Single-residue edits to an antibody Fv directed at a YcfA-like protein

Target, YcfA-like protein: MLGLGNGLCSVRRHVGRIRRTWERVINGEADANLDFDDVITLLMALGFRQRVRGSHHALMRPKLDRPLTLQRAGNKAKPYQVRQVRAVILAYNLDLEV

Starting Fv: VH: EVQLQESGPSLVKPSQTLSLTCSVTGDSFSIDEWSWIRKFPGNKLEYMGYITYDGSTYYHPSLKSRISITRDTSKNQYYLQLNSVTTEDTATYYCASYPEDVWGAGTTVTVSS VL: DIVLTQSPATLSVTPGDSVSLSCRASQSVSAVLHWYQQKSHESPRLLIKYASIRDSGIPSRFSGSGSGTDFTLSINSVETEDFGMYFCQQLYDEAQTFGGGTKLEIK

This is the structural model for those sequences.
Amino acid sequence: MLGLGNGLCSVRRHVGRIRRTWERVINGEADANLDFDDVITLLMALGFRQRVRGSHHALMRPKLDRPLTLQRAGNKAKPYQVRQVRAVILAYNLDLEV
Amino acid sequence: EVQLQESGPSLVKPSQTLSLTCSVTGDSFSIDEWSWIRKFPGNKLEYMGYITYDGSTYYHPSLKSRISITRDTSKNQYYLQLNSVTTEDTATYYCASYPEDVWGAGTTVTVSS
Amino acid sequence: DIVLTQSPATLSVTPGDSVSLSCRASQSVSAVLHWYQQKSHESPRLLIKYASIRDSGIPSRFSGSGSGTDFTLSINSVETEDFGMYFCQQLYDEAQTFGGGTKLEIK
Repeated sequence: MLGLGNGLCSVRRHVGRIRRTWERVINGEADANLDFDDVITLLMALGFRQRVRGSHHALMRPKLDRPLTLQRAGNKAKPYQVRQVRAVILAYNLDLEV
Repeated sequence: EVQLQESGPSLVKPSQTLSLTCSVTGDSFSIDEWSWIRKFPGNKLEYMGYITYDGSTYYHPSLKSRISITRDTSKNQYYLQLNSVTTEDTATYYCASYPEDVWGAGTTVTVSS
Repeated sequence: DIVLTQSPATLSVTPGDSVSLSCRASQSVSAVLHWYQQKSHESPRLLIKYASIRDSGIPSRFSGSGSGTDFTLSINSVETEDFGMYFCQQLYDEAQTFGGGTKLEIK
């Protein structure tokens, strides 16, 4: 360990959290218990870029004709937002790079 | 593996409050939200709203001033209140779970003088 | 609200026939559309979720297709137990909506 073990553990934990979020979205087992920020982080890791105005997050990606718009309302993503994200992931076979 | 059953009055007078209970049995650990849906005479379905396992609610805007969805997690029960009913609220009322998409058998409520 | 229009309203068939039921949305719902069967005096039964995924225990003669605004439920070789009402549901919006239904009845 090069004296950076805490930093390395934080990076592994962050990558694992994104992967876990992806799995929870795909499996559909916790749609009311996903943090909004984790959903945004997942989308950005899947190649989306965002524009934020107030509570509105517009998520855009090259092969999508329309942005995916998510409105923040507290700490949790709403279940309908998770369904929209799941549908996009499934329709475009989006997966995280190894 | 989850079962839902609606209960409450079958007859309510105009201007009163309709109160219904959804009782849940079986394994509900993975349920994210509980919905109320109603079916009018003529088979039109209307989504009324939901409550999540952590208590957050959504109400359809057409009902927003009249509807309340609450819960008692210790009893595993979910409640619908609809204020100031009219004959147009006569319907079969269902509760449903998500993501299982399991519905109760429904309870028919007639609003009549 | 997103309007779901189902056609035909009634479909009269003989057991063994293959049929297709249509659900059209007034605006895109992506693939966030479910199909239900409801027989008289029973709770609705989920058949297909996300336009094309059969729920557990649903016979393979049921299949769904479509995305965006046009969706189809297909029943290959209708059996006597299949008669009843079929309706679609969009869960794309927070304000969910349902189609008016198709009654599948014996000819």

Heavy- and light-chain residues carry the prefixes H: and L:, and target residues carry none. Numbering is sequential along each chain and follows no antibody scheme. All structures were predicted, and all binding changes came from a model's assessment of them, not from measurement.

The site comprised target loop residues A30 to N33 and K78, together with helical residues P79, Y80, R83, Q84 and R86. In the starting complex, H:D32, H:T52 and H:Y53 met the A30 to N33 loop, while H:E33 and the light chain faced the helical part, and H:Y98 spanned the two. Each variant was made from the best design so far, the incumbent, and compared with it.

1. H:T52V, in CDR-H2, left predicted binding about the same, and the starting design remained the incumbent. Valine rested on A32 as the similarly shaped threonine had, and H:P99 gained a contact with G28. The threonine hydroxyl appeared dispensable.

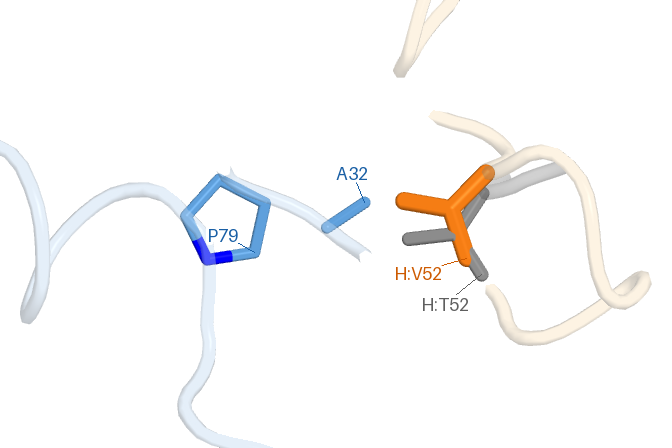
H:T52V beside A32 and P79, with the old side chain gray, the new one orange and target residues blue, as in all close-ups. Only one of the repeated predictions is pictured each time, with dashes for its possible hydrogen bonds; the text counts only contacts that most of the models share.

2. L:Y50G, in CDR-L2, was predicted to weaken binding and was not kept. The tyrosine had lain against R83 and R86 and hydrogen-bonded to R86, whereas glycine made no lasting contact. H:Y98 also lost its hydrogen bond to R86, suggesting that the ring had helped position that arginine.

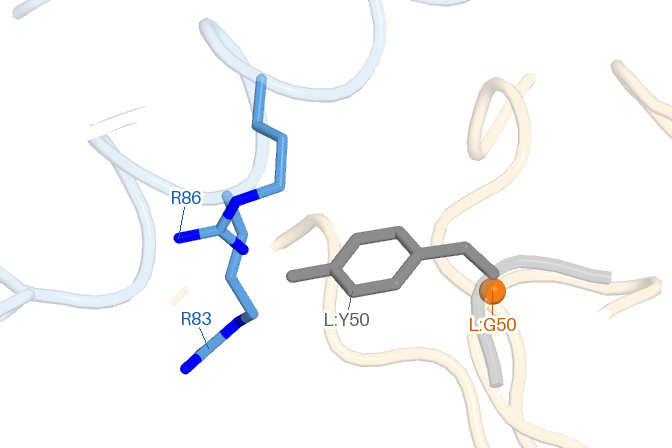
L:Y50G with target R83 and R86.

3. For H:D32Y, in CDR-H1, the predicted effect was strongly negative. Aspartate had fitted against A30, D31 and A32 and hydrogen-bonded to the D31 backbone, despite the nearby like charge. The variant could not be placed with confidence, perhaps because a bulky ring did not suit so close an approach to the loop.

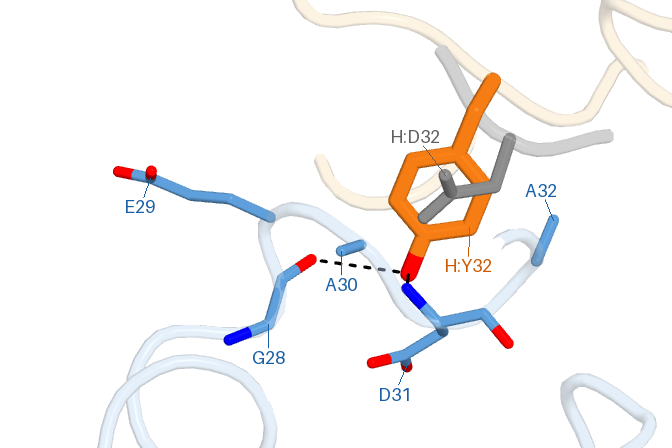
H:D32Y with target residues G28 to A32.

4. L:E94M, in CDR-L3, ranked far worse than the incumbent. Glutamate had formed a salt bridge with K78 and leaned on Y80, and with methionine no reliable pose emerged. Methionine offers length without charge, so loss of the ion pair was a plausible cause.

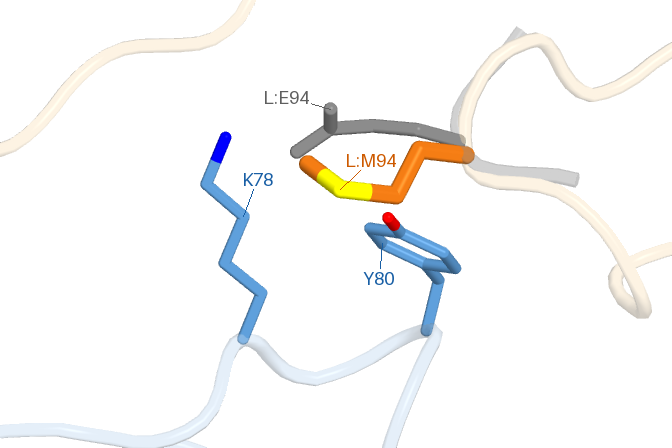
L:E94M laid onto the earlier design's pose, near K78 and Y80.

5. L:Y92W, in CDR-L3, was predicted to strengthen binding, and this variant became the incumbent. Both residues lay against Q84 and hydrogen-bonded to it through their own backbone. The larger indole may have covered more surface, although the unchanged contacts did not establish a reason.

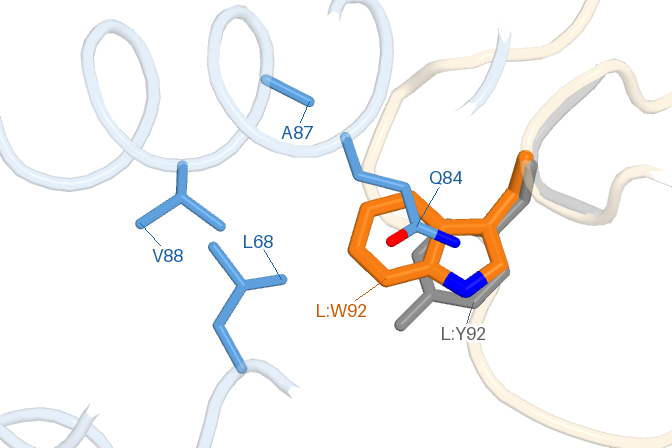
L:Y92W among target L68, Q84, A87 and V88.

6. L:D93P, in CDR-L3, was expected to hurt considerably. Aspartate had only grazed Y80, yet the proline variant had no dependable pose. Proline restricts the backbone and may have distorted the loop that presented L:W92 and L:E94.

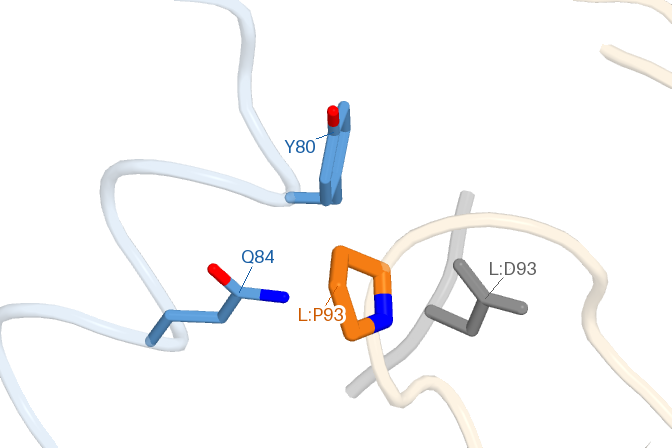
L:D93P laid onto the earlier design's pose, near Y80 and Q84.

7. With H:E33R, in CDR-H1, the Fv was much less likely to bind, by the model. Glutamate had contacted P79 and formed a salt bridge with R83. The variant adopted a different pose, in which arginine touched D65 and hydrogen-bonded to its backbone. Repulsion from R83 probably disfavored the original arrangement.

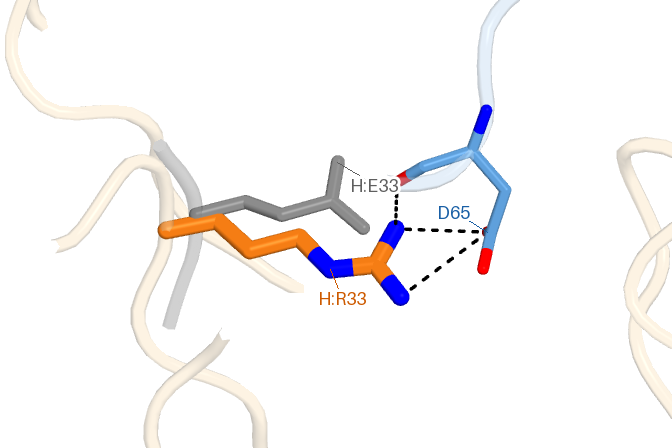
H:E33R near target D65, with the old binder laid onto the new pose.

8. L:D93N ranked worse and was set aside. Asparagine brushed Y80 and Q84, where aspartate had brushed only Y80. L:W92 gained a contact with L68, but H:D32 lost a hydrogen bond to the A32 backbone. Together with the proline result, this suggested an indirect role for the aspartate, through loop shape or its charge near a basic site.

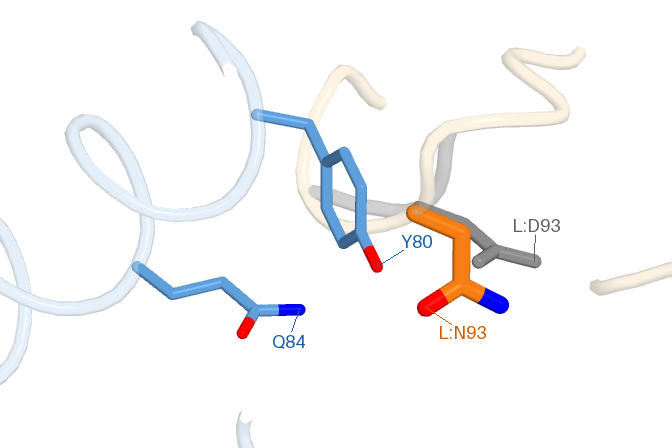
L:D93N beside target Y80 and Q84.

9. The predicted effect of H:E33Y was positive, and the edit joined L:Y92W in the incumbent. Tyrosine kept the P79 contact and replaced the salt bridge to R83 with a hydrogen bond. In addition, H:Y50 came to rest on P79, and H:Y98 gained a hydrogen bond to R83. The position apparently needed a partner compatible with R83, but not necessarily a negative charge.

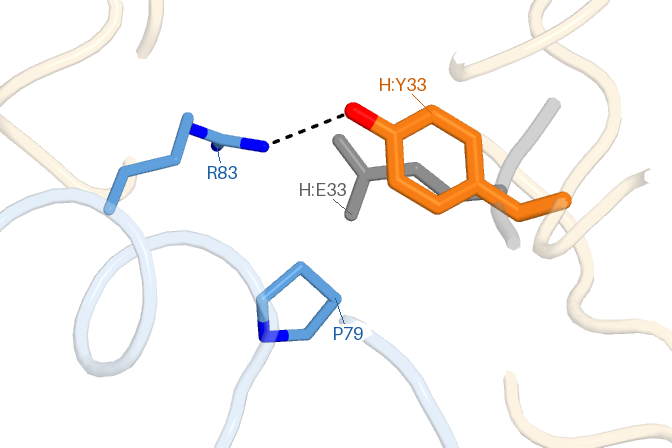
H:E33Y with target P79 and R83.

10. L:E94L was predicted to weaken binding greatly. Glutamate had lain against K78 and Y80 while pairing with the lysine's charge, and the model found no trustworthy placement for the leucine variant. This second hydrophobic replacement reinforced the inference that the salt bridge mattered.

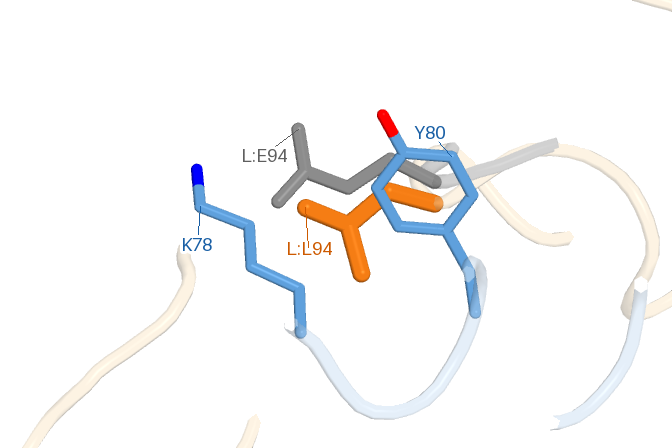
L:E94L laid onto the earlier design's pose, near K78 and Y80.

11. L:Q96E, in CDR-L3, was expected to hurt and was not carried forward. Glutamine had scarcely reached R83, whereas glutamate formed a salt bridge with it, so the contacts did not explain the result. Possibly the cost of removing water from a carboxylate outweighed the benefit of pairing it with an already well-surrounded arginine.

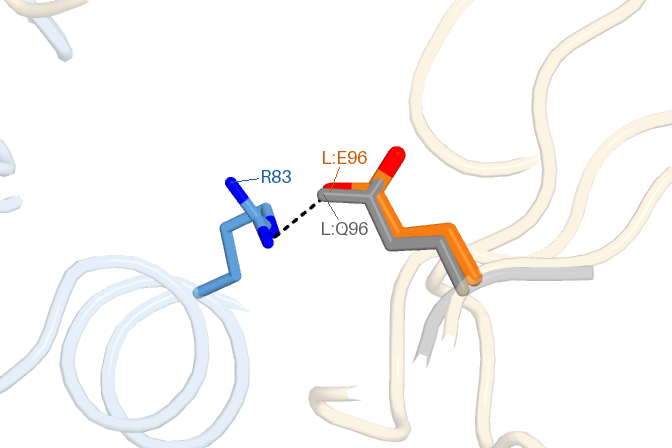
L:Q96E next to target R83.

12. L:L91V, in CDR-L3, ranked far below the incumbent. Like leucine, valine contacted R83 and hydrogen-bonded to it through the binder backbone, although H:D32 lost its packing against D31. The shorter, β-branched side chain may have fitted less snugly, but the contacts hardly accounted for so large a drop.

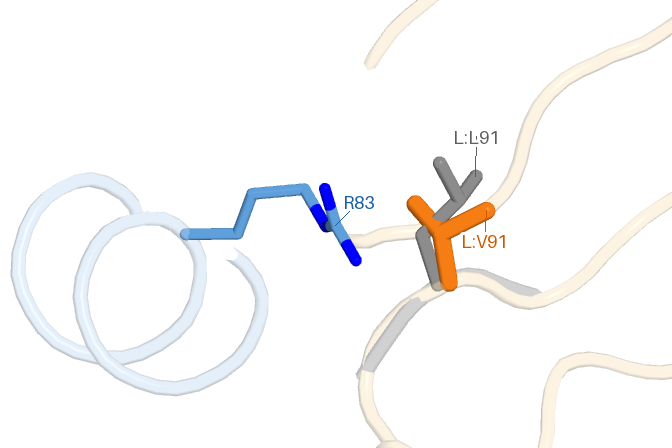
L:L91V next to target R83.

13. L:W92Y, which restored the starting residue, had a strongly negative predicted effect. In this incumbent, tryptophan reached R66 as well as Q84, whereas tyrosine retained only the Q84 packing and backbone hydrogen bond. The edits in both directions thus favored the larger ring, here plausibly because it spanned both residues.

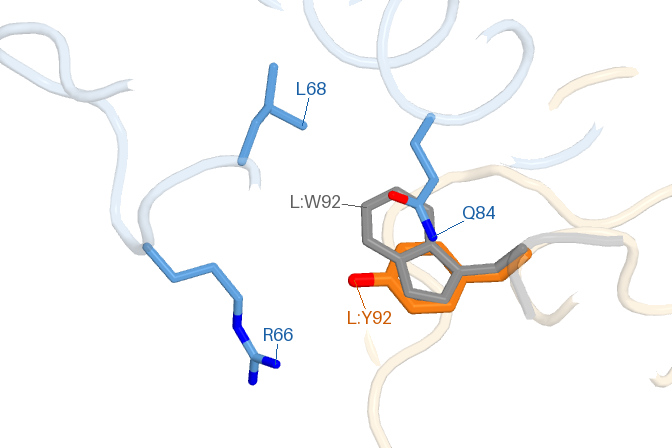
L:W92Y among target R66, L68 and Q84.

14. By the model, L:Y50H made binding far less likely. Tyrosine had supplied packing and a hydrogen bond to R86, and the histidine variant's pose was uncertain. Like glycine, histidine lacks the reach of the phenol, which may have been needed to engage that arginine.

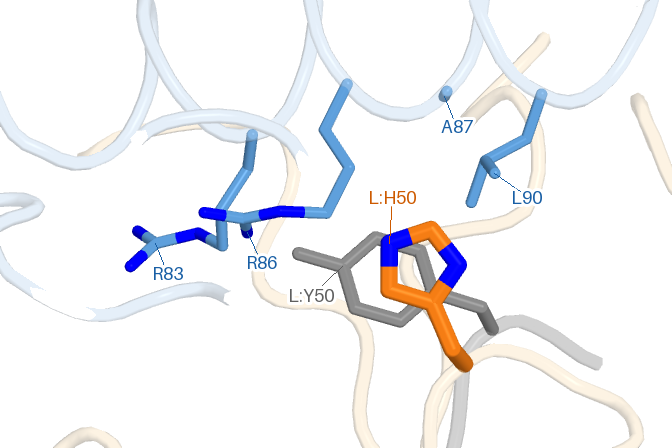
L:Y50H laid onto the earlier design's pose, near R83, R86, A87 and L90.

15. L:S52K, in CDR-L2, was roughly neutral in the predictions, and the incumbent stood. Neither serine nor lysine made a persistent contact with the target, so the added charge was presumably too remote to matter.

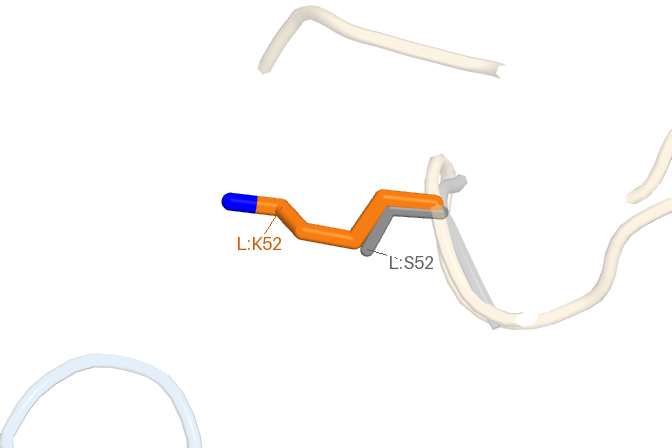
L:S52K, with no target residue close enough to be drawn.

16. H:Y50F, in CDR-H2, was predicted to weaken binding markedly. Tyrosine had rested on P79, but the pose shifted and phenylalanine met D65 instead. H:D32 parted from D31, and H:Y53 from A32. Because only a hydroxyl was removed, that group seemed to help set the pose, although it had shown no hydrogen bond to the target.

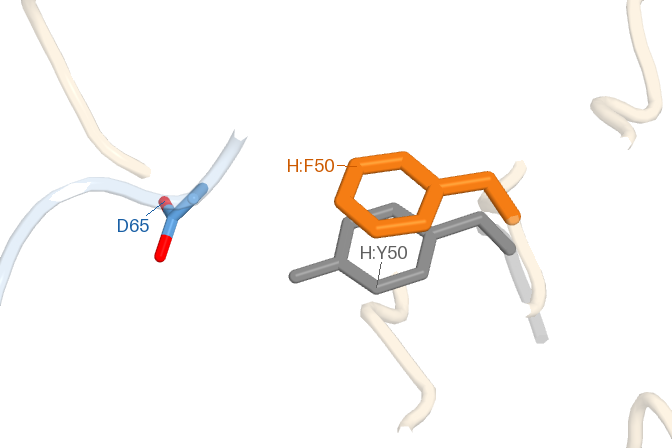
H:Y50F near target D65, with the old binder laid onto the new pose.

17. H:Y50W ranked much worse. Where tyrosine had sat against P79, tryptophan left the complex without a well-defined arrangement. With both alternative rings disfavored, the position appeared to depend on tyrosine's particular combination of size and hydroxyl.

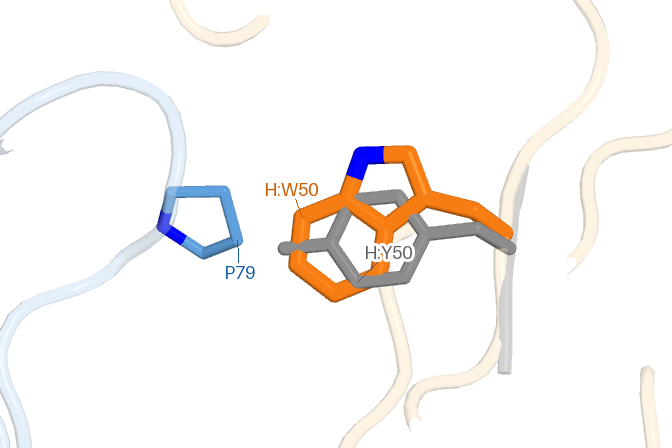
H:Y50W laid onto the earlier design's pose, near P79.

18. L:S28R, in CDR-L1, ranked about level with the incumbent and was not adopted. Serine had only skimmed R66, while arginine lay against it and brought two positive charges together. The added packing and the repulsion may have cancelled.

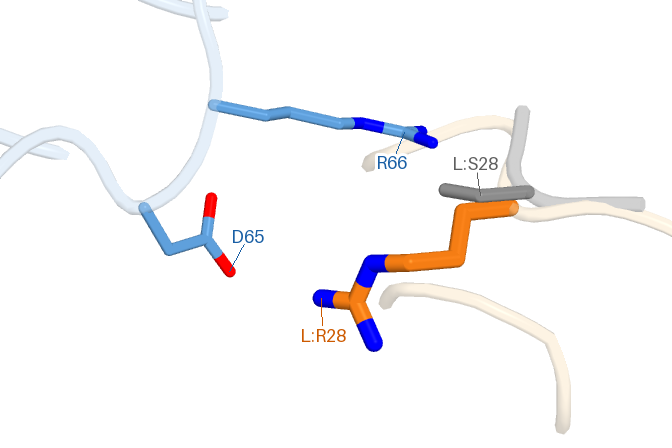
L:S28R beside target D65 and R66.

The best design overall was variant 9, which carried L:Y92W and H:E33Y. It ranked far better than the starting Fv, and its interface was predicted with confidence.

Final Fv: VH: EVQLQESGPSLVKPSQTLSLTCSVTGDSFSIDYWSWIRKFPGNKLEYMGYITYDGSTYYHPSLKSRISITRDTSKNQYYLQLNSVTTEDTATYYCASYPEDVWGAGTTVTVSS VL: DIVLTQSPATLSVTPGDSVSLSCRASQSVSAVLHWYQQKSHESPRLLIKYASIRDSGIPSRFSGSGSGTDFTLSINSVETEDFGMYFCQQLWDEAQTFGGGTKLEIK

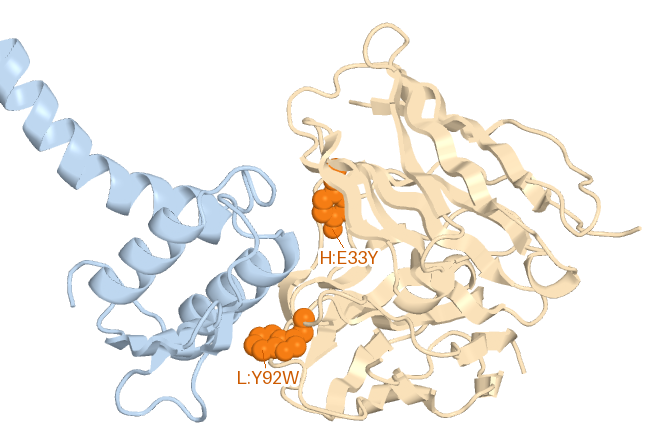
The whole final complex, with the target pale blue, the binder pale orange and the side chains of H:Y33 and L:W92 as orange spheres.

The predictions favored a binder that met the target's arginines mainly with neutral side chains able to pack and hydrogen-bond. R83 was central, bonded by H:Y33, H:Y98 and the L:L91 backbone and flanked by L:V32 and the L:L91 side chain. Around it, the model preferred tyrosine at L:50 for R86, tyrosine at H:50 for P79, and tryptophan at L:92 for Q84 and R66. Acidic residues were favored at particular places: glutamate at L:94 for K78, aspartate at L:93, and a compact aspartate at H:32 against the A30 to A32 stretch. H:T52 and H:Y53 covered A32, and the latter also hydrogen-bonded to N33 and K76.

The predictions argued against a positive charge at H:33, a bulky ring at H:32, hydrophobic replacements at L:94, proline or asparagine at L:93, smaller side chains at L:50, L:91 or L:92, and other aromatics at H:50. A further acid aimed at R83 from L:96 was also disfavored, despite its salt bridge. H:52, L:28 and L:52 each tolerated the one edit tried, without predicted gain.